Redesigning a minibinder against a PemK/MazF-family toxin from Thermococcus

How does a small protein hold on to a toxin? The target here is a type II toxin-antitoxin system toxin of the PemK/MazF family, from Thermococcus; many toxins of this family cut RNA. The binder is a minibinder of 69 residues, built from helices joined by loops. Every structure and every outcome described here is a computer prediction, and none has been measured in a laboratory.

Target sequence: MTISLMNFLNRIPEIGGCPMEQGEIWTAPFPYFDEDGGLKYKHRPVLIISGDTMNNNGRDVVVCQISRFELKRVSALSPQLREMVRVIKNDDLDPNTSRGLRNVSMIKLFKLFTMPKTKLRNGRYIGKLKEGVITELAEKTRELF
Starting design: GRAELKRLFRQVIEEVIKELGVDLDPEDVMGLSPQGMNDLVDFMSRQLAGSPKLQEAVRQFKEEFRKLQ

Predicted complex (target, then binder):
């Protein structure tokens, strides 16, 4: 992708005008294969869980997967992994900077991946968790290690 | 018995629906074992610790679950 095309797609100012931060929620396109074996993409929300050291000093961030809250998805998890799930709703987002979630959602802290920042910039900004929620989740994530 | 446990489990789910404003189908999880129901009730109780109505529904479920142990 040329720099000119990226600049055109980003003409609208980013919320805050700053680098990506811990607690931000973005969508990113994720590949999947349909029933015919065709490669398709579906936008999925992800939470940036990495801190300033990583976020400000490289090409990547660490994210957690977010999905729509469903009881059967929770019931399919082991008890140990359920402890690493946080149900979130729009009340958990900073209202001053957030566009909002479409659905009550769940953060799966055990679904961690490293993702290029450009993949998030090609997605859509949803919002940022309130500071108390960010602190809670960052502390909880340490229990994975 | 078991029928009363299922009724109380459904009541917990109904309070979750009210508290979160979600469109959940309780039937998705009505096939769980009593232990599976209890595990899911524990999860919901933790997520919504500040909801008095949910906590009351949880207490009633737990009382009935305990009788079946």
């Amino acid at each position: 992708m040329t720099i000119s095309l990226m600049n055109f797609l980003n003409r609208i100012p980013e919320i805050g005008g700053c680098p990506m931060e811990q607690g931000e929620i973005w969508t990113a396109p994720f590949p999947y294969f349909d029933e015919d074996g065709g490669l398709k993409y579906k936008h999925r929300p992800v939470l940036i869980i990495s801190g300033d050291t990583m976020n400000n000093n490289g090409r990547d961030v660490v994210v957690c997967q977010i999905s729509r809250f469903e009881l059967k998805r929770v019931s399919a998890l082991s008890p140990q992994l359920r402890e690493m799930v946080r149900v979130i709703k729009n009340d958990d987002l900073d209202p001053n900077t957030s566009r909002g979630l479409r659905n009550v959602s769940m953060i799966k802290l055990f679904k961690l991946f490293t993702m290029p920042k450009t993949k998030l910039r090609n997605g859509r900004y949803i919002g940022k968790l309130k500071e108390g929620v960010i602190t809670e989740l960052a502390e909880k994530t340490r229990e994975l290690f | 018995g078991r029928a009363e446990l299922k009724r109380l489990f459904r009541q917990v789910i109904e309070e979750v629906i009210k508290e979160l404003g979600v469109d959940l189908d309780p039937e998705d999880v009505m096939g769980l074992s009593p232990q599976g129901m209890n595990d899911l009730v524990d999860f919901m109780s933790r997520q919504l610790a500040g909801s008095p109505k949910l906590q009351e529904a949880v207490r009633q479920f737990k009382e009935e679950f305990r009788k079946l142990q």

In its modelled pose, the starting design sits against a helix of the target, the strand that follows it and some nearby loops. From the binder's first helix, Ile13 meets the target's Leu71, and Leu20 meets Phe69 and Lys89. In the loop that follows, Val22 touches Val104 and Leu24 touches Phe69 and Leu71. The second helix brings Asp28 to Lys72 and Val29 to Leu71, and the next loop sets Leu32 on Ser75. The third helix carries the most contacts: Asp39 forms a salt bridge with Arg82, Leu40 rests on Leu71 and Val74, Phe43 on Val74, Val85 and Val87, and Met44 on Phe69. Arg46 pairs with Glu83, and the Gln47 side chain hydrogen-bonds to the backbone of Val85 and Val87. This design is the first reference, and each mutant is compared with the reference of its moment.

What happens with V29I/F43Q, one mutation in the second helix and one in the third? The pair is predicted to be severely harmful, and the reference stays. Val29 had rested on the target's Leu71, and Phe43 on Val74, Val85 and Val87; with both changed, the model finds no placement it can trust. Polar glutamine probably suits those three valines poorly, but the two mutations came together, so neither can be blamed alone.

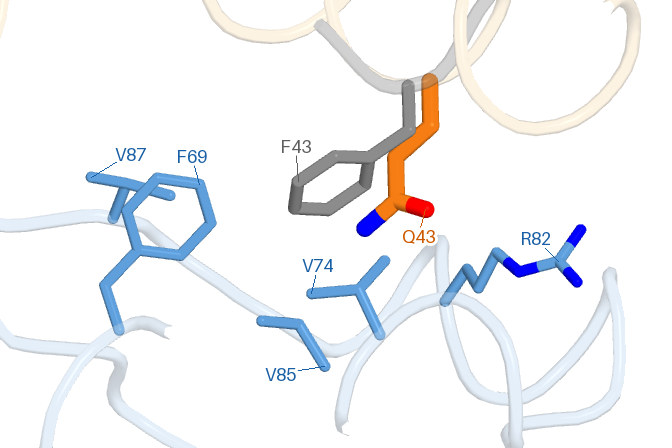
F43Q, laid onto the earlier design's pose, near target residues Phe69, Val74, Arg82, Val85 and Val87; the old side chain is gray, the new one orange and the target blue. Each close-up shows one of several predicted models, with close polar atoms joined by dashes; the text follows the consensus of the predictions, so the two can differ.

Next, what does V22L do, in the loop after the first helix? It is predicted to be severely harmful, so the reference is kept. Val22 had touched the target's Val104, and the mutant has no dependable pose in which to look for a replacement contact. Leucine is just as greasy as valine but larger, so a lack of room is a possible reason.

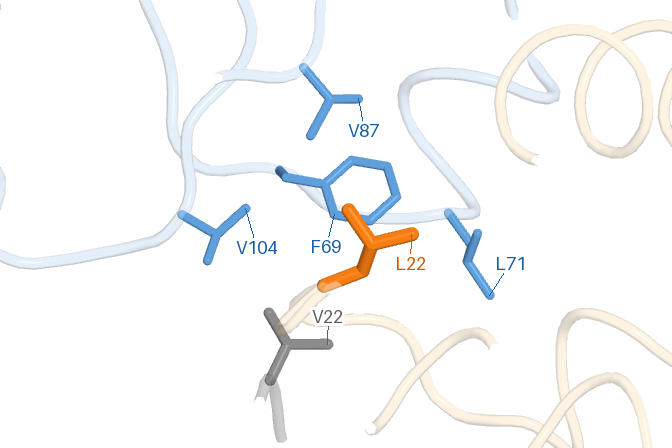
V22L, laid onto the earlier design's pose, near target residues Phe69, Leu71, Val87 and Val104.

And V16F, which puts an aromatic ring on the first helix? It is predicted to be harmless, with no real change, and the reference stays. Val16 had only grazed the target's Phe69, while Phe16 rests firmly on it. Elsewhere, Leu20 reaches Val87, but Leu32 leaves Ser75 and the salt bridge from Asp39 to Arg82 disappears. Gains and losses may simply cancel.

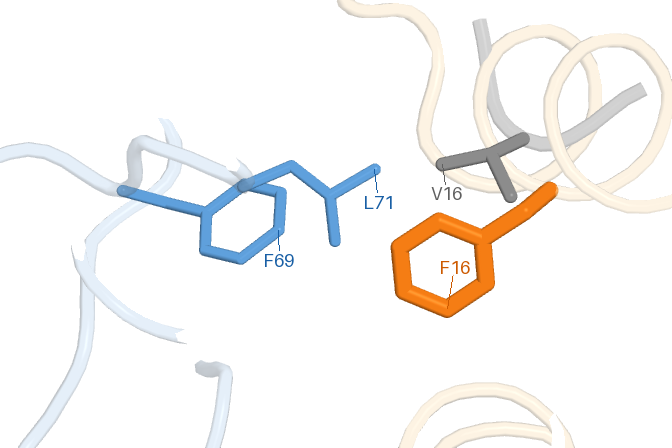
V16F, with target residues Phe69 and Leu71.

Now the third helix: what follows from R46E, which swaps a positive side chain for a negative one? The mutation is predicted to be severely harmful, and the reference does not move. Arg46 had formed a salt bridge with the target's Glu83, and the model cannot settle on a pose once it is gone. Glutamate would bring a like charge towards Glu83, and repulsion is the likely reason.

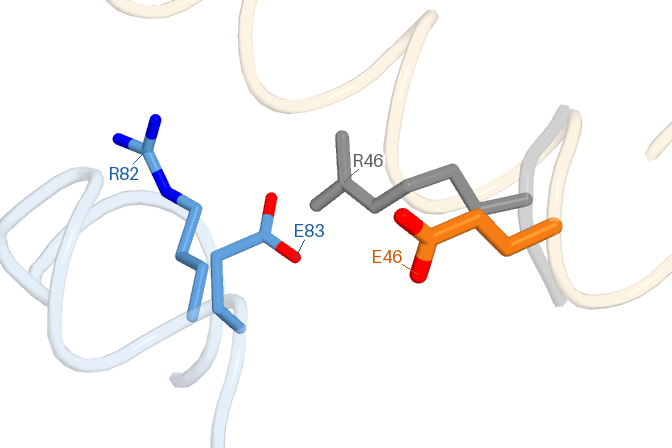
R46E, laid onto the earlier design's pose, near target residues Arg82 and Glu83.

Could the same position take a large aromatic residue, as in R46Y? This too is predicted to be severely harmful, and the reference remains. Again the contact with Glu83 has no reliable successor, because the predicted complex is uncertain. Tyrosine cannot supply arginine's positive charge, which may matter here, though an unreliable pose cannot show it.

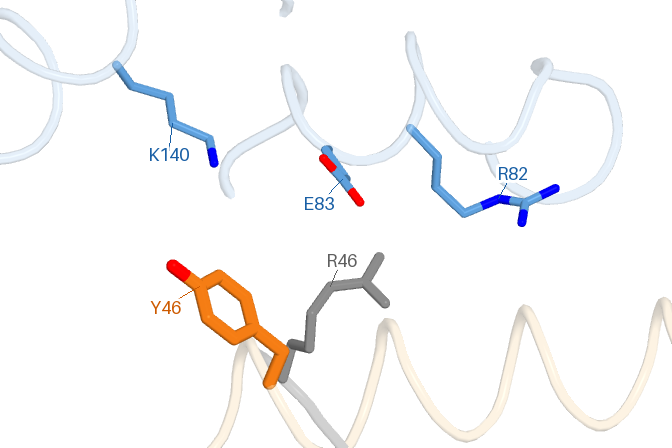
R46Y, with target residues Arg82, Glu83 and Lys140.

What about L32F, in the loop between the second and third helices? It is predicted to be harmful, and the reference holds. Yet Phe32 still rests on the target's Ser75, as Leu32 did. Glu19 even gains a salt bridge with Lys89, and Leu20 gains Val87, while Leu40 trades Val74 for Ser75. These contacts do not explain the loss.

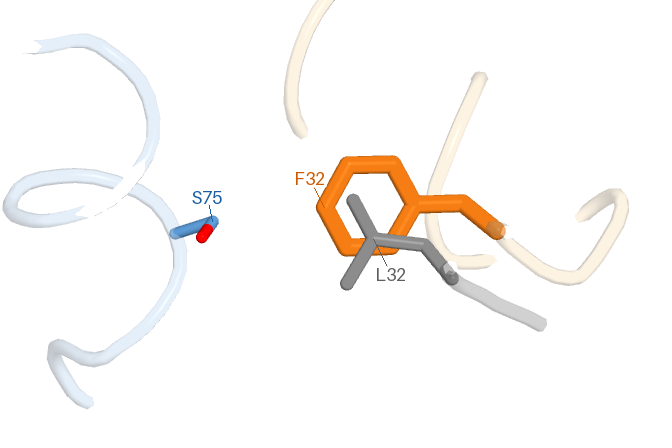
L32F, with target residue Ser75.

How does the third helix respond to D39P/M44Q? The double mutant is predicted to be severely harmful, and the reference is unchanged. Asp39 had formed a salt bridge with the target's Arg82 and Met44 had rested on Phe69; neither contact can be traced in a trustworthy pose afterwards. Proline generally fits badly inside a helix, which may be part of the reason, but the pair does not show how much each mutation contributes.

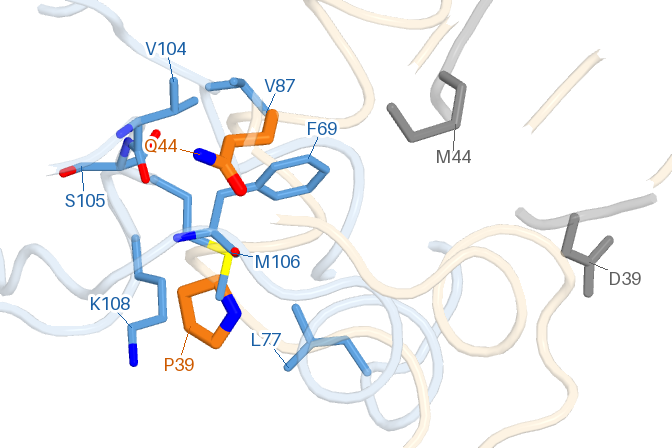
D39P and M44Q, laid onto the earlier design's pose, near target residues Phe69, Leu77, Val87, Val104, Ser105, Met106 and Lys108.

If position 43 stays greasy but gives up its ring, as in F43I, what then? The mutation is predicted to be severely harmful, and the reference stands. Phe43 had covered Val74, Val85 and Val87 on the target, and the isoleucine mutant has no confident placement there. Isoleucine is hydrophobic too, so the smaller, non-aromatic shape is the likelier problem.

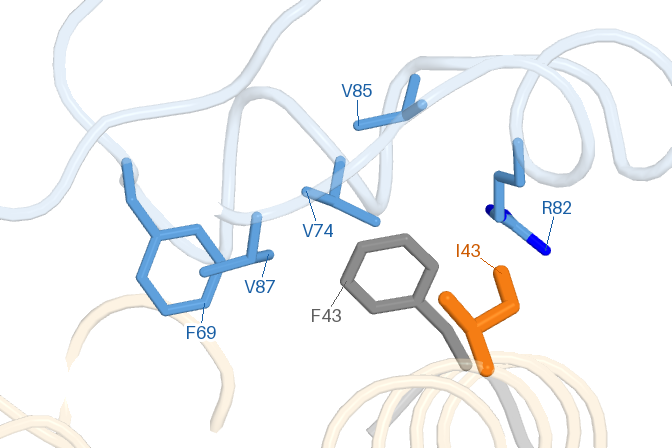
F43I, laid onto the earlier design's pose, near target residues Phe69, Val74, Arg82, Val85 and Val87.

What does Q47H do, one turn further along the same helix? It is predicted to be severely harmful, and the reference carries on. The Gln47 side chain had hydrogen-bonded to the target's backbone at Val85 and Val87 while also resting on Val87. No dependable pose shows histidine doing the same. Histidine is polar as well, but its rigid ring may not be able to replace both bonds.

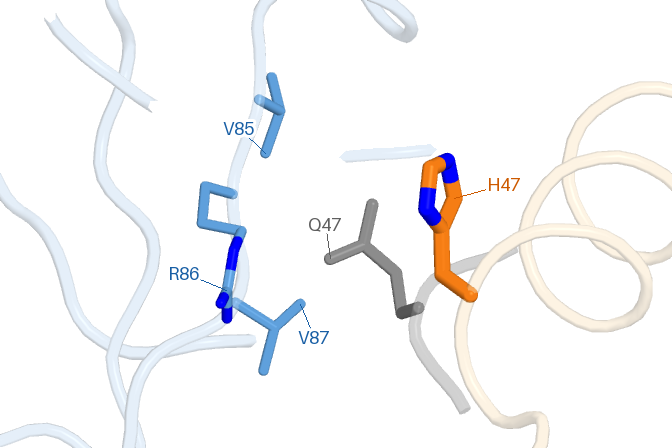
Q47H, laid onto the earlier design's pose, near target residues Val85, Arg86 and Val87.

Back in the loop after the first helix, what happens when a greasy residue becomes a charged one, in L24E? The mutation is predicted to be greatly helpful, and this mutant becomes the new reference. Leu24 had touched Phe69 and Leu71; Glu24 keeps both, adds Glu70, forms a salt bridge with the target's Arg68, and hydrogen-bonds through its side chain to the backbone of Leu71. Val22 also gains Phe69 and Ile17 gains Leu71. In exchange, Asp39 loses its salt bridge with Arg82, and Leu40 lets go of Leu71 and Val74. The new polar bonds, made without giving up the old contacts, probably outweigh those losses.

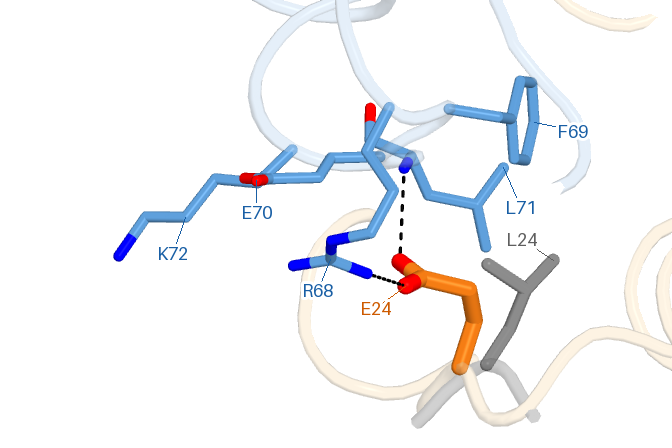
L24E, with target residues Arg68, Phe69, Glu70, Leu71 and Lys72.

On this new reference, what does G36A do near the start of the third helix? It is predicted to be harmless, making no real difference, and the reference is retained. Neither Gly36 nor Ala36 has a steady contact with the target. An added methyl group that meets nothing on the target is likely to matter little.

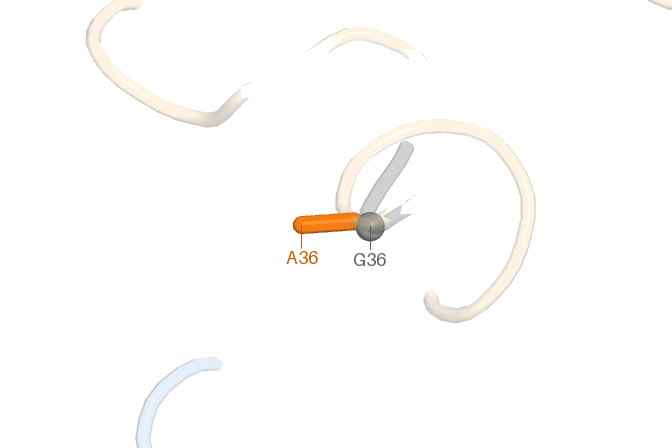
G36A, where no target residue is close enough to be drawn.

And I13V, a small trim on the first helix? It is predicted to be harmful, so the reference stays in place. Ile13 only brushes the target's Leu71 in this reference, and Val13 does much the same. The contacts therefore offer no clear account of the loss.

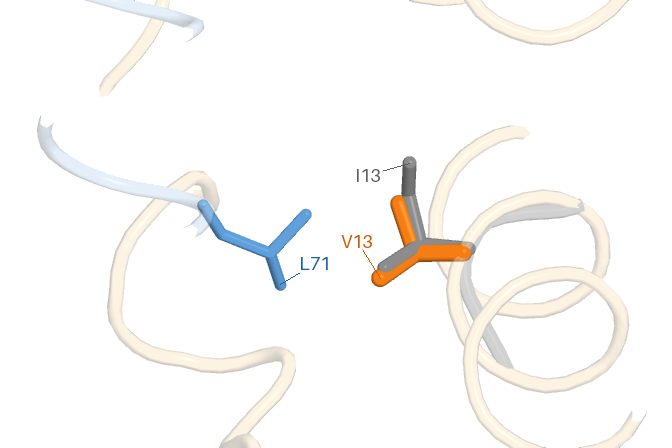
I13V, with target residue Leu71.

Is leucine an acceptable stand-in for the ring, in F43L? The mutation is predicted to be severely harmful, and the reference remains. This time there are contacts to compare: Phe43 touches Val74, Arg82, Val85 and Val87, whereas Leu43 keeps only Arg82. Gln47 also loses its touch on Val87, though Asp39 regains the salt bridge with Arg82. Leucine is probably too small to cover what the ring covers.

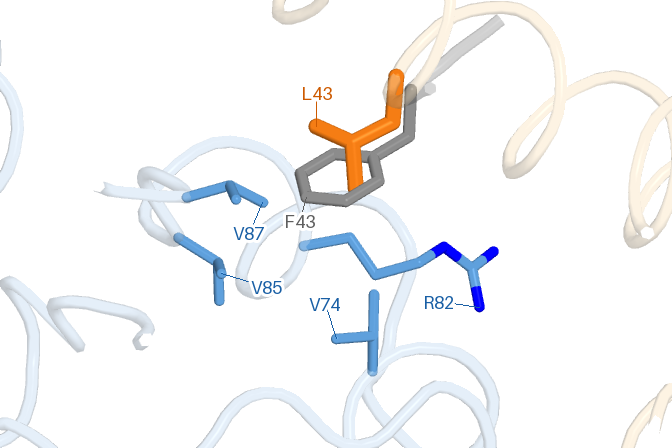
F43L, with target residues Val74, Arg82, Val85 and Val87.

What does V16F do when it is made again, now alongside Glu24? Here it is predicted to be helpful, and the mutant becomes the reference. Val16 has no steady contact in this setting, while Phe16 rests on the target's Phe69. Leu20 gains Val87, Asp39 gains Pro79 and Leu40 gains Ser75; Ile17 loses Leu71, Leu32 loses Ser75 and Met44 loses Phe69. An aromatic partner for Phe69 is a plausible benefit, but the same mutation changed little in the starting design, so its value seems to depend on its surroundings.

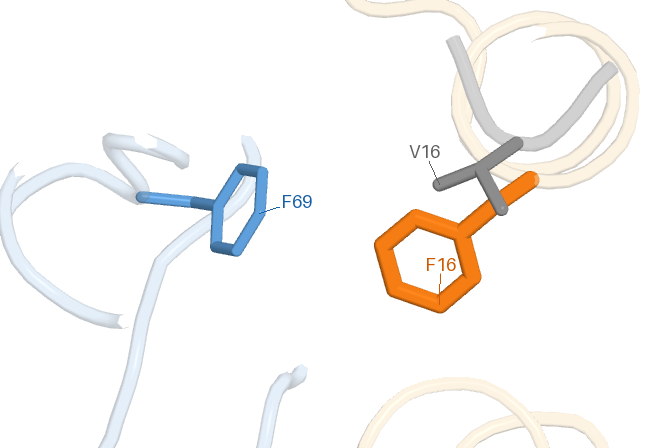
V16F in the newer reference, with target residue Phe69.

What comes of I17L/V29F, one mutation on the first helix and one on the second? Together they are predicted to be helpful, and the double mutant is the reference from here. Leu17 merely grazes Leu71, where Ile17 had no steady contact. Phe29 keeps Val29's hold on Leu71 and extends to Lys72 and Ser75. Glu24 adds a hydrogen bond to the backbone of Lys72 but leaves Phe69, while Leu40 gains Leu71 and leaves Arg82. The larger ring at 29 shows the clearer new contacts, yet the pair was never separated, so the credit stays shared.

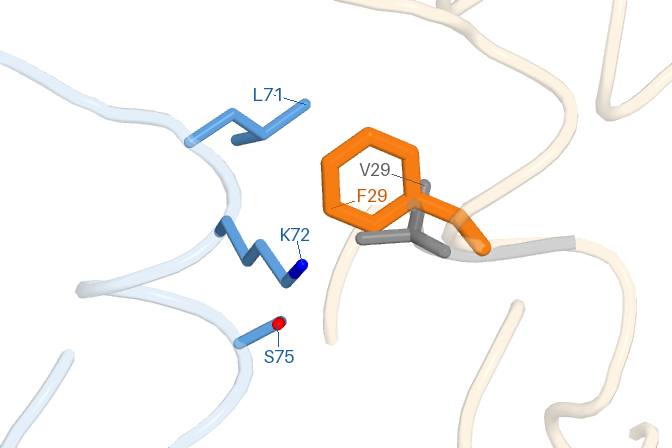
V29F, from the double mutant with I17L, with target residues Leu71, Lys72 and Ser75.

Finally, what if position 46 becomes neutral but stays polar, in R46Q? The mutation is predicted to be harmless, with the outcome about level, and the reference keeps its arginine. Arg46 rests on the target's Glu83, and Gln46 has no steady contact at all; Phe43 also leaves Arg82. Perhaps this reference has enough other contacts to do without that one.

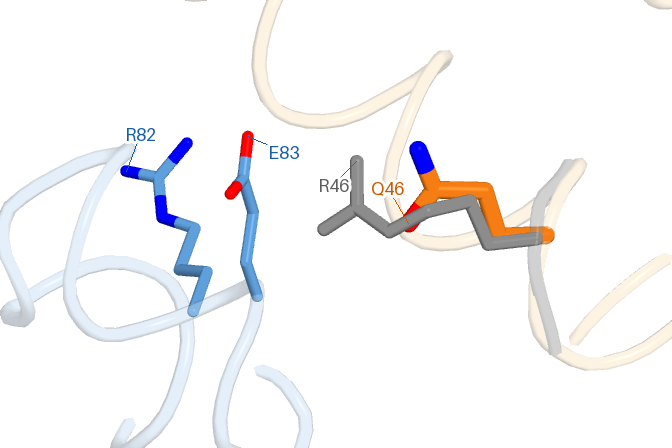
R46Q, with target residues Arg82 and Glu83.

The best design is therefore the starting one with V16F, I17L, L24E and V29F, and it is predicted to be far better than the start, with a confidently modelled interface.

Final design: GRAELKRLFRQVIEEFLKELGVDEDPEDFMGLSPQGMNDLVDFMSRQLAGSPKLQEAVRQFKEEFRKLQ

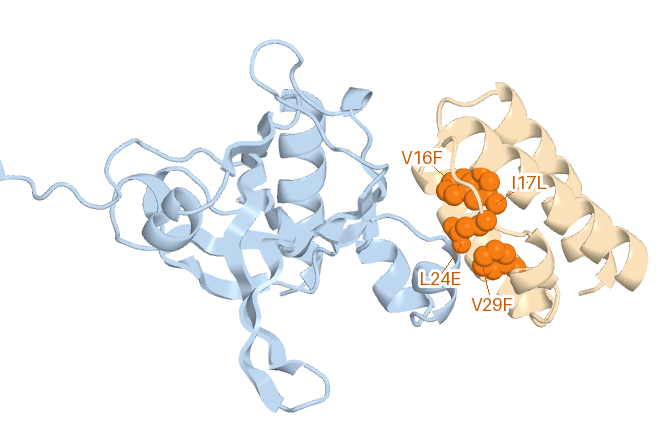
The whole final complex, with the target pale blue, the binder pale orange, and the side chains that differ from the start shown as orange spheres.

What, then, does this target want from a binder? The predictions favor a greasy surface with a few well-placed polar groups. Position 43 matters most clearly: phenylalanine covers Phe69, Leu71, Val74, Arg82, Val85 and Val87 in the final model, and both isoleucine and leucine are predicted to be severely harmful there. Glutamine failed there too, though alongside V29I. Position 47 favors glutamine, whose side chain bonds to the backbone of Val85 and Val87; histidine is best avoided.

Position 24 favors glutamate over leucine. In the final model its side chain bonds to the backbone of Leu71 and Lys72, while the salt bridge with Arg68 is no longer among the contacts. Position 16 can use an aromatic ring against Phe69, with a benefit that depends on the rest of the design. A ring at 29 looks promising over Leu71, Lys72 and Ser75, but it was tested only together with I17L.

Valine suits position 22 better than the larger leucine. Leucine at 32 and isoleucine at 13 are also favored over the replacements tried, for reasons the contacts leave open. Near Glu83, position 46 should avoid glutamate and tyrosine; arginine served throughout, and glutamine was tolerated in the last reference, so a positive charge there is not strictly needed. Proline at 39 with glutamine at 44 is a combination to avoid, without knowing which one does the harm.